The surface this binder covers is mostly helical: a greasy strip of alanine, leucine, isoleucine, valine and proline, with charged and polar side chains along its edges. A good partner has to satisfy both. The target is a YdeI/OmpD-associated family protein, possibly one domain of it, and the binder is a nanobody. Every structure and every binding outcome discussed here comes out of a computer model; none is a laboratory measurement.

Target sequence: MKAYIHEAIEVEKAGLKVDVNKNIELNIPEELQKKFDEIPALKTAFEALTPGRQRAYTLYFSQAKQSKTRESRVEKYVQKILDGKGLKD
Starting nanobody: EVQLQASGGGLVQPGGSLRLSCAASGITVSDYAMSWYRQAPGKQREVVATISRNGRTNYQDSVEGRFTISRDMAKNTVYLQMNSLKPEDTAVYFCNAITSDGRILLYWGQGTQVTVSS

Predicted complex (target, then binder):
């Protein structure tokens, strides 16, 4: 899969300037990214989820104002992601 | 103690097939997400295939359609069937077990060498 939507390659022409726009679909919180780096199989499992499930997870993790809370939310759902399940499954 | 013993590697011609095995002891494979990783010389280890606790499988794009991960609960063993092998599949292959129930538990097996050469 991929950092989807990233296919909006028009931004690539600008080379460095991003156009604001679509809000969140590419915004993996750093706490989740850190966990992906630690556990590549988790990244593979997450990328195999439907785009809607990926978005639901990232929005839920990012709602927390503090990094410690975001980290805790990610850790709570590692198993569900490994199981191929969405946030509400 | 937990042991994951990978085997089945070898030298094979392009287009050939190999079946890797990962025999587990100290854990039950269905309680874990089981994965195959590989590491080629000079490259980072990458995940190749994963089978979840409920049996769902995921594959790296470059191997999808050619590799199949499976498991045999009676033998407590995970397999990687590798078909249509290419030189770029040359690597040491490792199996891995992970679960998270309160804390992340991660186990690695020893590797087995796969060499695809014409």
């Amino acid at each position: 899969m991929k950092a989807y939507i990233h296919e909006a390659i028009e931004v690539e022409k600008a080379g460095l300037k991003v156009d604001v726009n679509k809000n969140i679909e590419l915004n993996i919180p750093e706490e989740l990214q850190k966990k992906f780096d630690e556990i590549p199989a988790l990244k593979t499992a997450f990328e195999a989820l439907t785009p809607g499930r990926q978005r639901a997870y990232t929005l839920y993790f990012s709602q927390a104002k503090q990094s410690k809370t975001r980290e805790s939310r990610v850790e709570k759902y590692v198993q569900k992601i490994l199981d191929g399940k969405g946030l509400k499954d | 103690e937990v042991q994951l013993q990978a085997s089945g590697g070898g030298l094979v011609q392009p287009g050939g097939s190999l079946r890797l095995s990962c025999a587990a002891s100290g854990i039950t494979v269905s309680d874990y997400a089981m994965s195959w990783y590989r590491q080629a010389p000079g490259k980072q280890r990458e995940v190749v295939a994963t089978i979840s606790r409920n049996g769902r499988t995921n594959y790296q794009d470059s191997v999808e359609g050619r590799f199949t991960i499976s498991r045999d609960m009676a033998k407590n063993t995970v397999y990687l069937q590798m078909n249509s092998l290419k030189p770029e599949d040359t690597a040491v292959y490792f199996c891995n077990a992970i679960t998270s129930d309160g804390r992340i538990l991660l186990y690695w097996g020893q590797g087995t060498q796969v060499t695809v050469s014409s």

Numbers simply count along each chain. In the starting design, binder A33 and I98 touch target L82, I98 and I104 touch target I39, and framework residues Y37 and V47 cover target P40, with V47 also on A41. Binder R53 forms a salt bridge with target D83, while T99 and S100 hydrogen-bond to target Q79. The best design so far is the template, and each new design is compared with it.

Gain, loss or no change from S to V at position 100? This CDR3 residue lies against target V78 and Q79, and its backbone hydrogen-bonds to Q79.

Result: Loss, the model predicts. V100 still touches V78 and Q79, but the backbone hydrogen bond is gone. The bulkier side chain perhaps shifts the loop slightly. The template stays.

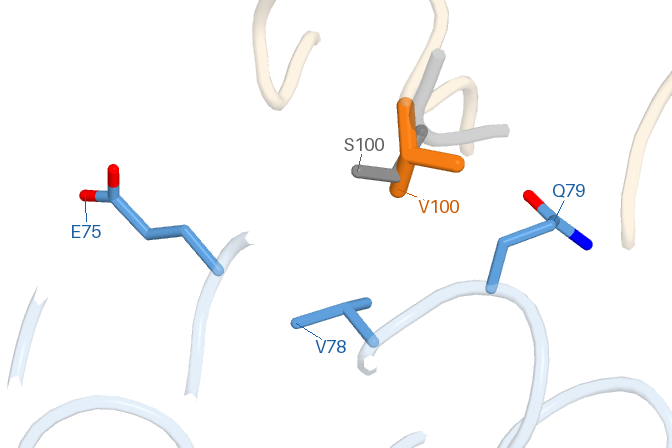
S to V at position 100 near target E75, V78 and Q79, with the old side chain gray, the new one orange and the target's residues blue. Each close-up shows one of several predicted models, with close polar atoms joined by dashes; the description keeps to bonds found in a majority of the models.

Can you tell me whether the design with T to I at position 50 and I to T at position 104 is better, worse or the same as the template? T50, in CDR2, only grazes target A41; I104, in CDR3, rests on target I39.

Result: Worse, by prediction. I50 gains contact with target A41 and T44, while T104 keeps only a slight touch on E38 and I39. Swapping a greasy side chain for a more polar one beside I39 may cost more than I50 returns, though the pair is not separated. The template stays.

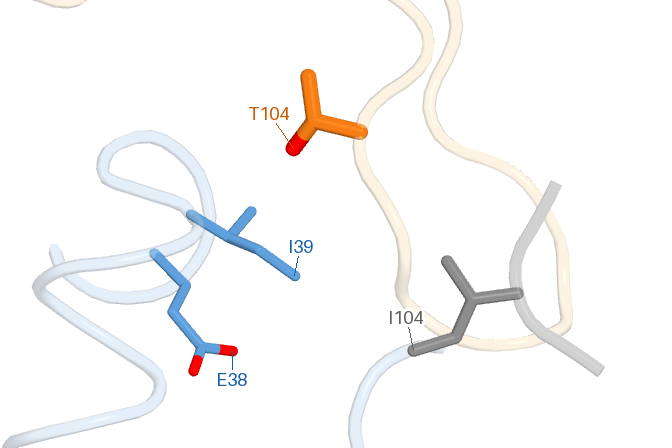
I to T at position 104 near target E38 and I39, with the old binder laid onto the new pose.

Should the design with A to P at position 33 and R to N at position 53 be considered a downgrade? A33, in CDR1, touches target L82; R53, in CDR2, touches Q79 and pairs with D83.

Result: Yes, a large predicted downgrade. The model finds no binding pose it trusts, so there are no new contacts to read. Losing the positive charge opposite D83 is a plausible cause, but P33 may share the blame. The template is unchanged.

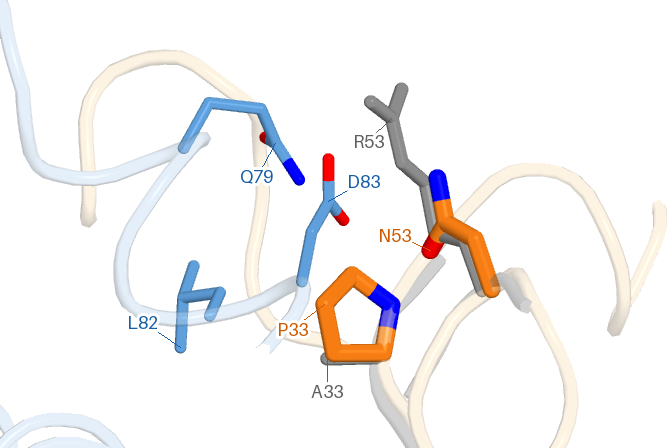
A to P at position 33 and R to N at position 53 near target Q79, L82 and D83, with the variant laid onto the earlier design's pose.

Up, down or flat: predicted binding after A to M at position 33 and S to L at position 100? Both replacements put larger, greasier side chains where small ones face target L82 and the V78–Q79 stretch.

Result: Far down. Again no reliable pose emerges. L100 may be too bulky, in keeping with the loss from V100, but M33 changes at the same time and neither can be singled out. The template holds.

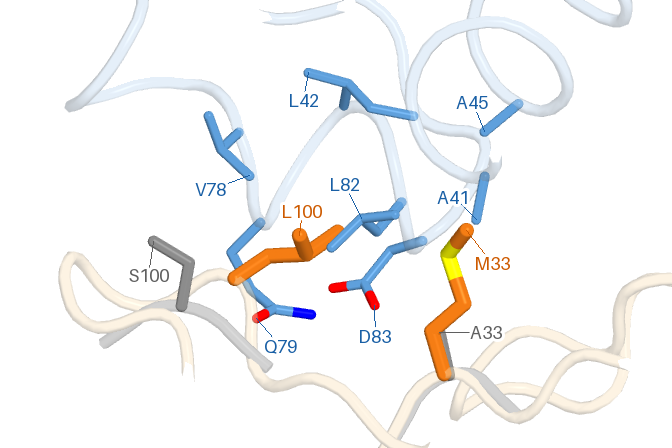
A to M at position 33 and S to L at position 100 near target A41, L42, A45, V78, Q79, L82 and D83, with the variant laid onto the earlier design's pose.

Gain, loss or no change from I to E at both 98 and 104? These CDR3 isoleucines cover target I39, and I98 also reaches L82.

Result: A large predicted loss, with no dependable pose. Two negative charges replace two greasy side chains on a greasy patch, with target E38 close by; that mismatch probably explains the result. Which position matters more stays unknown, and the template remains.

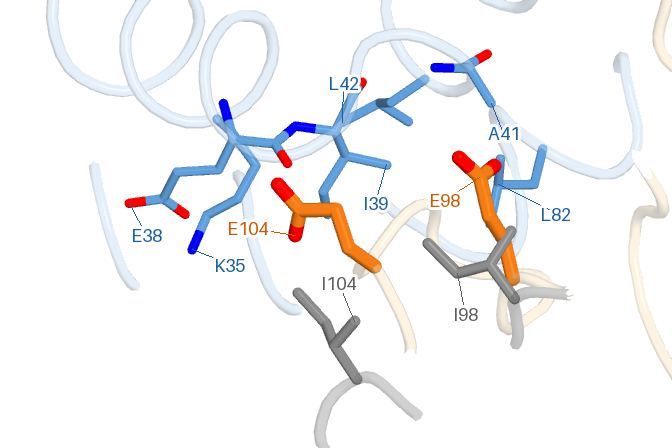
I to E at positions 98 and 104 near target K35, E38, I39, A41, L42 and L82, with the variant laid onto the earlier design's pose.

Is the design with T to S at position 50 and S to V at position 52 better, worse or the same? Both CDR2 residues sit at the margin: T50 grazes target A41, and S52 grazes L82 and D83.

Result: Far worse, the model expects, and without a pose to trust. Such light contacts do not explain so large a drop, and the two replacements are not tested apart. The template stays.

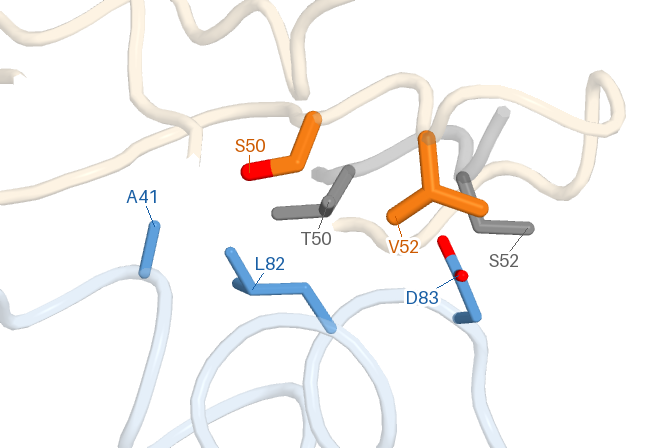
T to S at position 50 and S to V at position 52 near target A41, L82 and D83.

Would A to D at position 33 with S to A at position 100 count as a downgrade? One puts a charge against target L82; the other trims a side chain beside V78 and Q79.

Result: Yes, a steep one in the prediction, with no credible pose. A negative charge facing greasy L82 is the likelier culprit, but this design alone cannot clear A100. The template is kept.

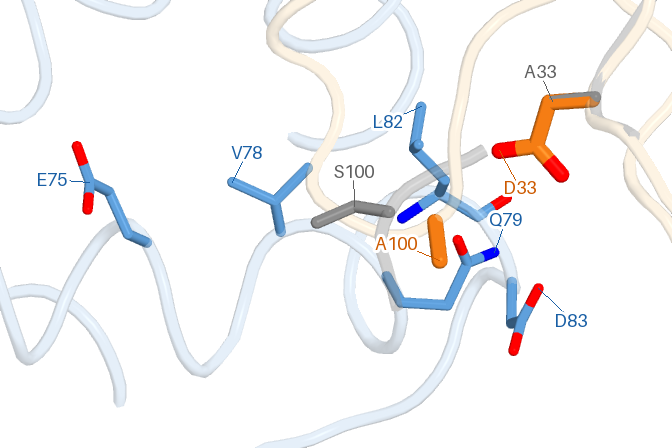
A to D at position 33 and S to A at position 100 near target E75, V78, Q79, L82 and D83, with the variant laid onto the earlier design's pose.

Up, down or flat: predicted binding after A to F at position 33, on its own? The small A33 touches only target L82.

Result: Up, by a large margin. F33 covers target A41, A45 and L82, so a broad aromatic ring appears to suit this greasy patch. Nearby, binder T50 now reaches T44, I104 reaches V78 and L106 reaches I39. With a single replacement, the credit is clear, and this design becomes the template.

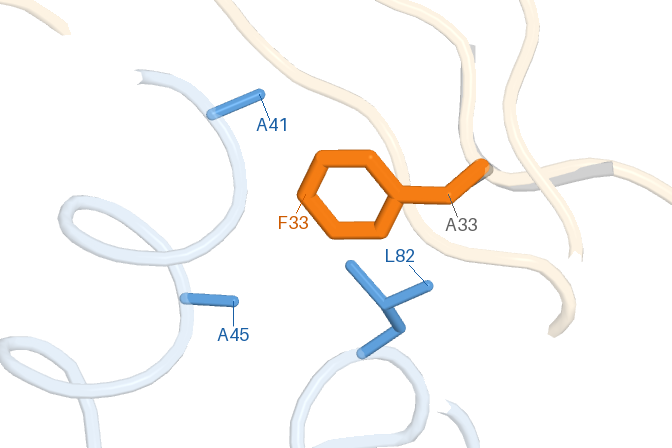
A to F at position 33 near target A41, A45 and L82.

Gain, loss or no change from S to L at position 35 and I to V at position 98? S35, in CDR1, barely meets target A41; I98 now rests on L82.

Result: A large predicted loss, again with no convincing pose. V98 is shorter than I98 and may fill the space less well, but L35 adds bulk at the same time, so the cause stays open. The F33 template remains.

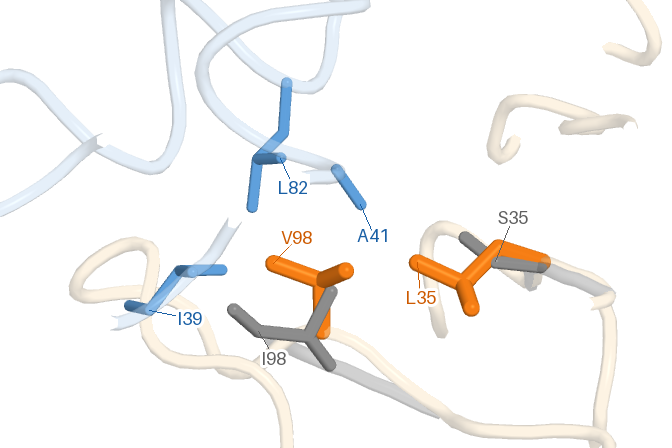
S to L at position 35 and I to V at position 98 near target I39, A41 and L82, with the variant laid onto the earlier design's pose.

How does F to M at position 33 with R to N at position 53 compare with the template: better, worse or the same? F33 covers target A41, A45 and L82; R53 holds Q79 and D83.

Result: Far worse, as modelled, with no pose worth reading. The design gives up the aromatic ring and the positive charge together, so either loss could be responsible. The template is unchanged.

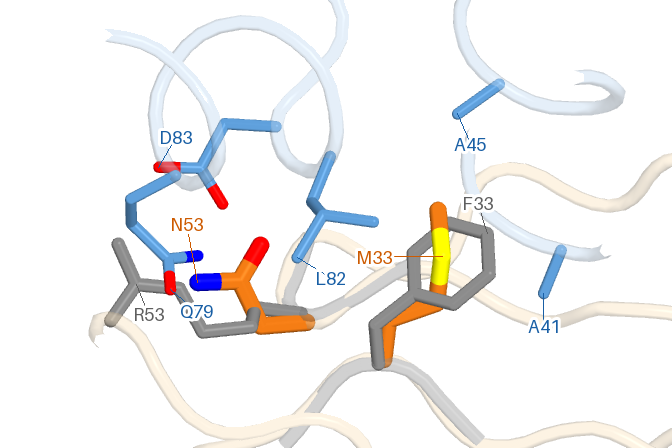
F to M at position 33 and R to N at position 53 near target A41, A45, Q79, L82 and D83, with the variant laid onto the earlier design's pose.

Take R to N at position 53 by itself. Is it a downgrade?

Result: Yes, a large one by prediction, and the pose is lost. Here the replacement stands alone, so the cost belongs to it. N is neutral and cannot form the salt bridge that R53 makes with target D83. The template keeps its arginine.

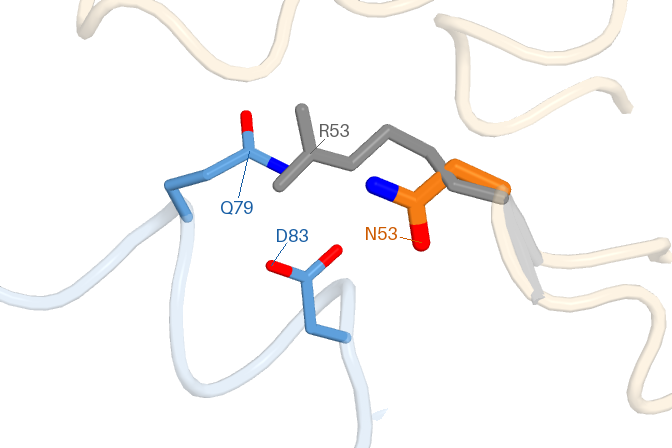
R to N at position 53 near target Q79 and D83, with the variant laid onto the earlier design's pose.

Up, down or flat: F to G at position 33, R to L at position 53 and L to I at position 106? Position 106, in CDR3, rests on target I39.

Result: Far down in the prediction, with no trustworthy pose. G33 has no side chain to cover the greasy patch, and L53 has no charge for D83. Either could suffice, and the effect of I106 is hidden. The template stays.

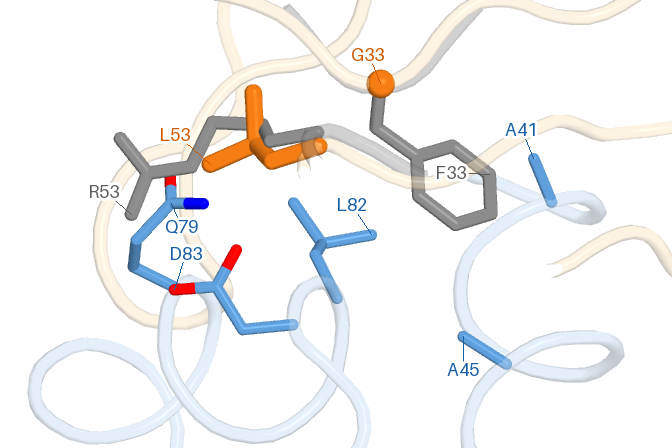
F to G at position 33 and R to L at position 53 near target A41, A45, Q79, L82 and D83, with the variant laid onto the earlier design's pose.

Gain, loss or no change from S to A at position 100 and D to E at position 101? D101, in CDR3, has no steady contact with the target.

Result: A predicted gain. A100 keeps its contacts with V78 and Q79 and its backbone hydrogen bond to Q79. E101 now touches Q79 and adds a backbone hydrogen bond of its own, while T99 loses its bond there. The extra hold on Q79 may outweigh that loss, though the pair shares the credit. This is the new template.

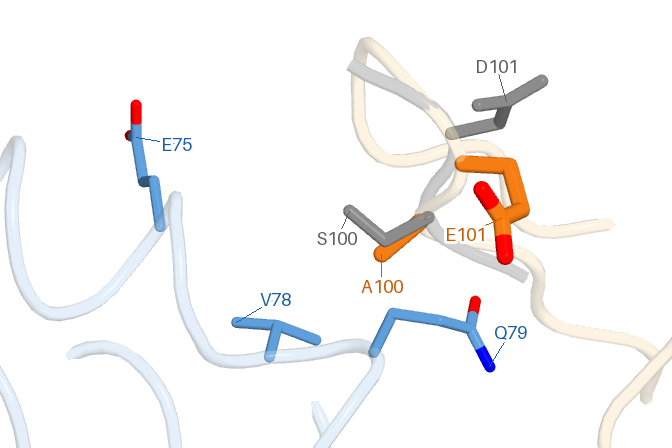
S to A at position 100 and D to E at position 101 near target E75, V78 and Q79.

Is the design with S to P at position 52 and T to L at position 99 better, worse or the same? S52 grazes target L82, and T99 grazes Q79.

Result: About the same, the model suggests. Both new side chains still only graze. Elsewhere, N54 gains a hydrogen bond to the backbone of D83 while E101 loses its backbone bond to Q79, a trade that may roughly cancel. The template is not replaced.

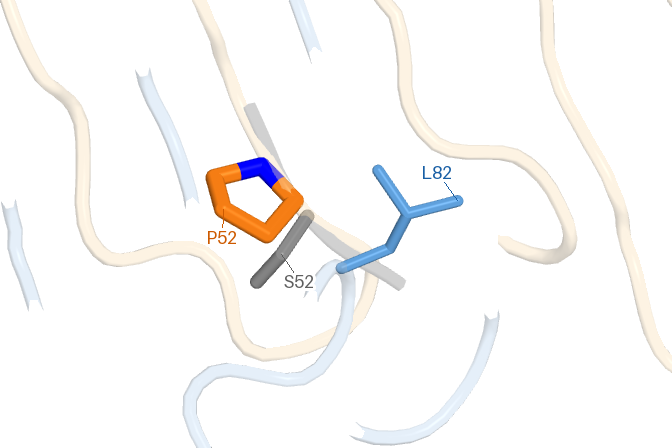
S to P at position 52 near target L82.

Should S to N at position 52, I to L at position 98 and L to E at position 106 be considered a downgrade?

Result: No, a predicted upgrade. The N52 side chain hydrogen-bonds to the backbone of target D83, and N54 does likewise. L98 touches both I39 and L82, where I98 held only L82. E106 gives up its predecessor's contact with I39, so the gain probably comes from elsewhere, but the three are not separated. This design becomes the template.

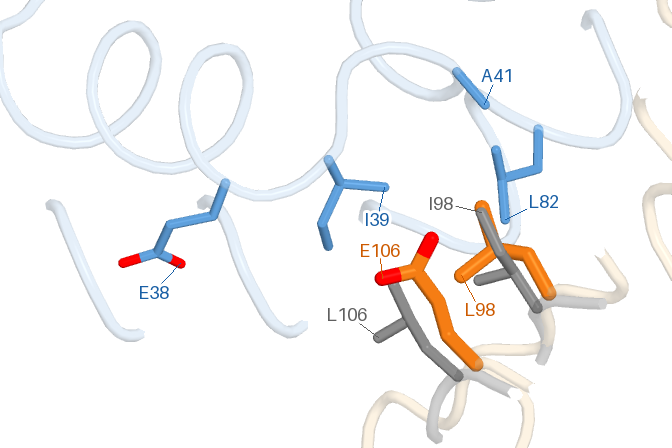
I to L at position 98 and L to E at position 106 near target E38, I39, A41 and L82.

Up, down or flat: R to N at position 53 again, now with T to L at position 99?

Result: Far down, by prediction. This time there is a pose to inspect: N53 hydrogen-bonds to target D83 but loses the salt bridge and the contact with Q79. E101 also loses its backbone bond to Q79, and I104 its contact with V78. A neutral hydrogen bond seems a poor substitute for opposite charges. The template stays.

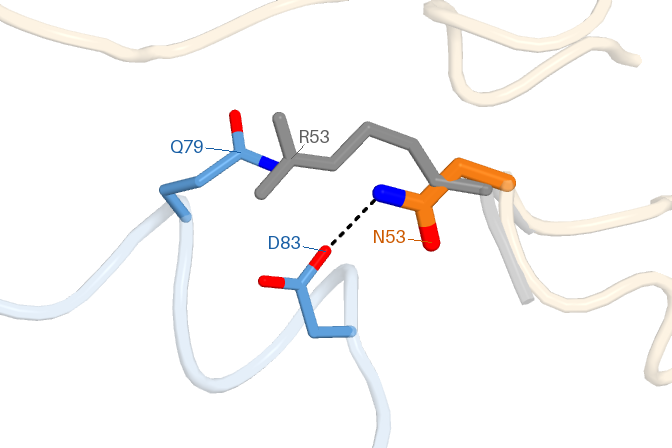
R to N at position 53 near target Q79 and D83.

Gain, loss or no change from L to A at position 98, alone?

Result: A large predicted loss, with no reliable pose. A98 is too small to fill the space L98 takes up against target I39 and L82, which likely explains the drop. The template keeps its leucine.

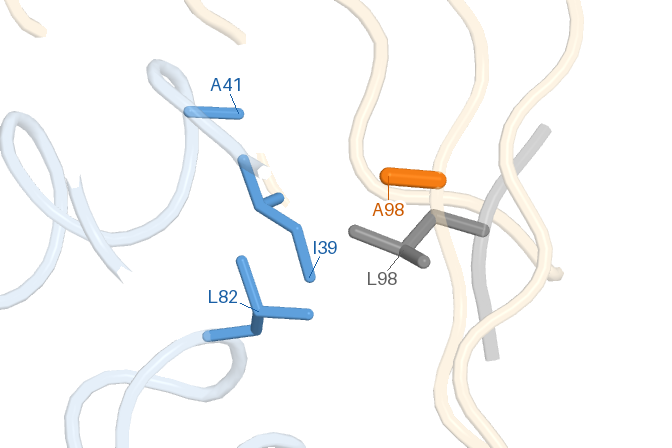
L to A at position 98 near target I39, A41 and L82.

Is L to T at position 98 with I to W at position 104 better, worse or the same? I104 now touches target K35, I39 and V78.

Result: Far worse, in the model's estimate. T98 merely grazes I39 and L82, and W104 keeps I39 but loses K35 and V78. T99 regains a hydrogen bond to Q79, yet Y37 loses A41. Less greasy contact is the simplest reading, with the blame shared. The template stands.

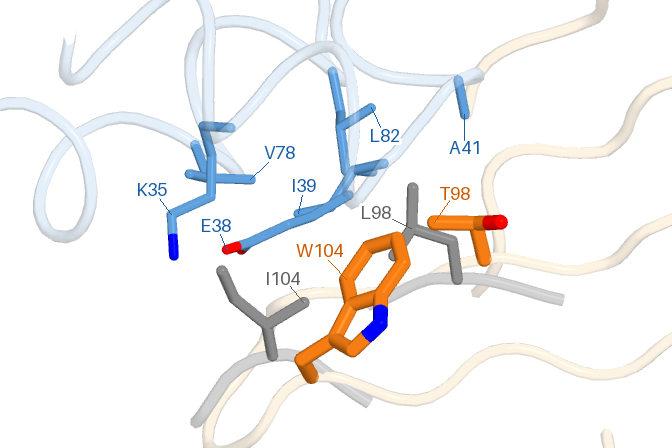
L to T at position 98 and I to W at position 104 near target K35, E38, I39, A41, V78 and L82.

The overall best is therefore the design with N52, L98 and E106, built on F33, A100 and E101. It is predicted to bind far better than the start.

Final nanobody: EVQLQASGGGLVQPGGSLRLSCAASGITVSDYFMSWYRQAPGKQREVVATINRNGRTNYQDSVEGRFTISRDMAKNTVYLQMNSLKPEDTAVYFCNALTAEGRILEYWGQGTQVTVSS

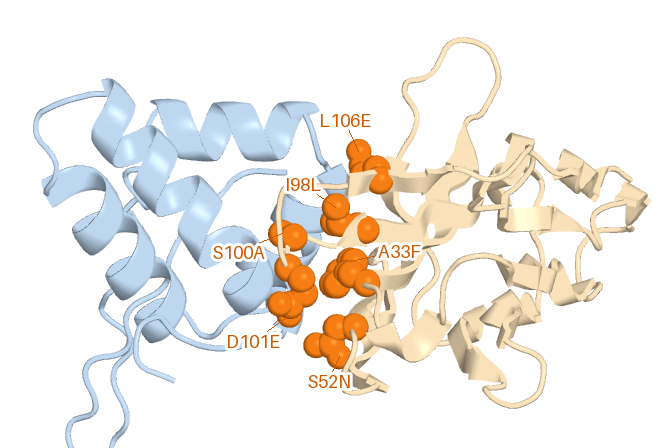
The whole final complex, with the target pale blue, the binder pale orange and the side chains that differ from the start shown as orange spheres.

So what does this target want from a binder? The predictions favor a broad aromatic at 33 over target A41, A45 and L82; F for A is the clearest single gain. They favor a positive charge at 53 for D83, since N fails there even alone. At 98 they favor a sizeable greasy side chain against I39 and L82: A fails alone, and E, V and T fail in company. I104 looks worth keeping, though T, E and W were only tried alongside other replacements.

At 100, small is safer: V loses on its own, while A sits in a winning pair with E101, which adds hold on Q79. N52 and N54 can reach the backbone of D83, but N52's own share of the gain is unproven. Y37 and V47 cover P40 and A41 throughout the final interface and were never varied. What the predictions advise against is charge on the greasy strip, bulk beside V78 and Q79, and any neutral stand-in for R53.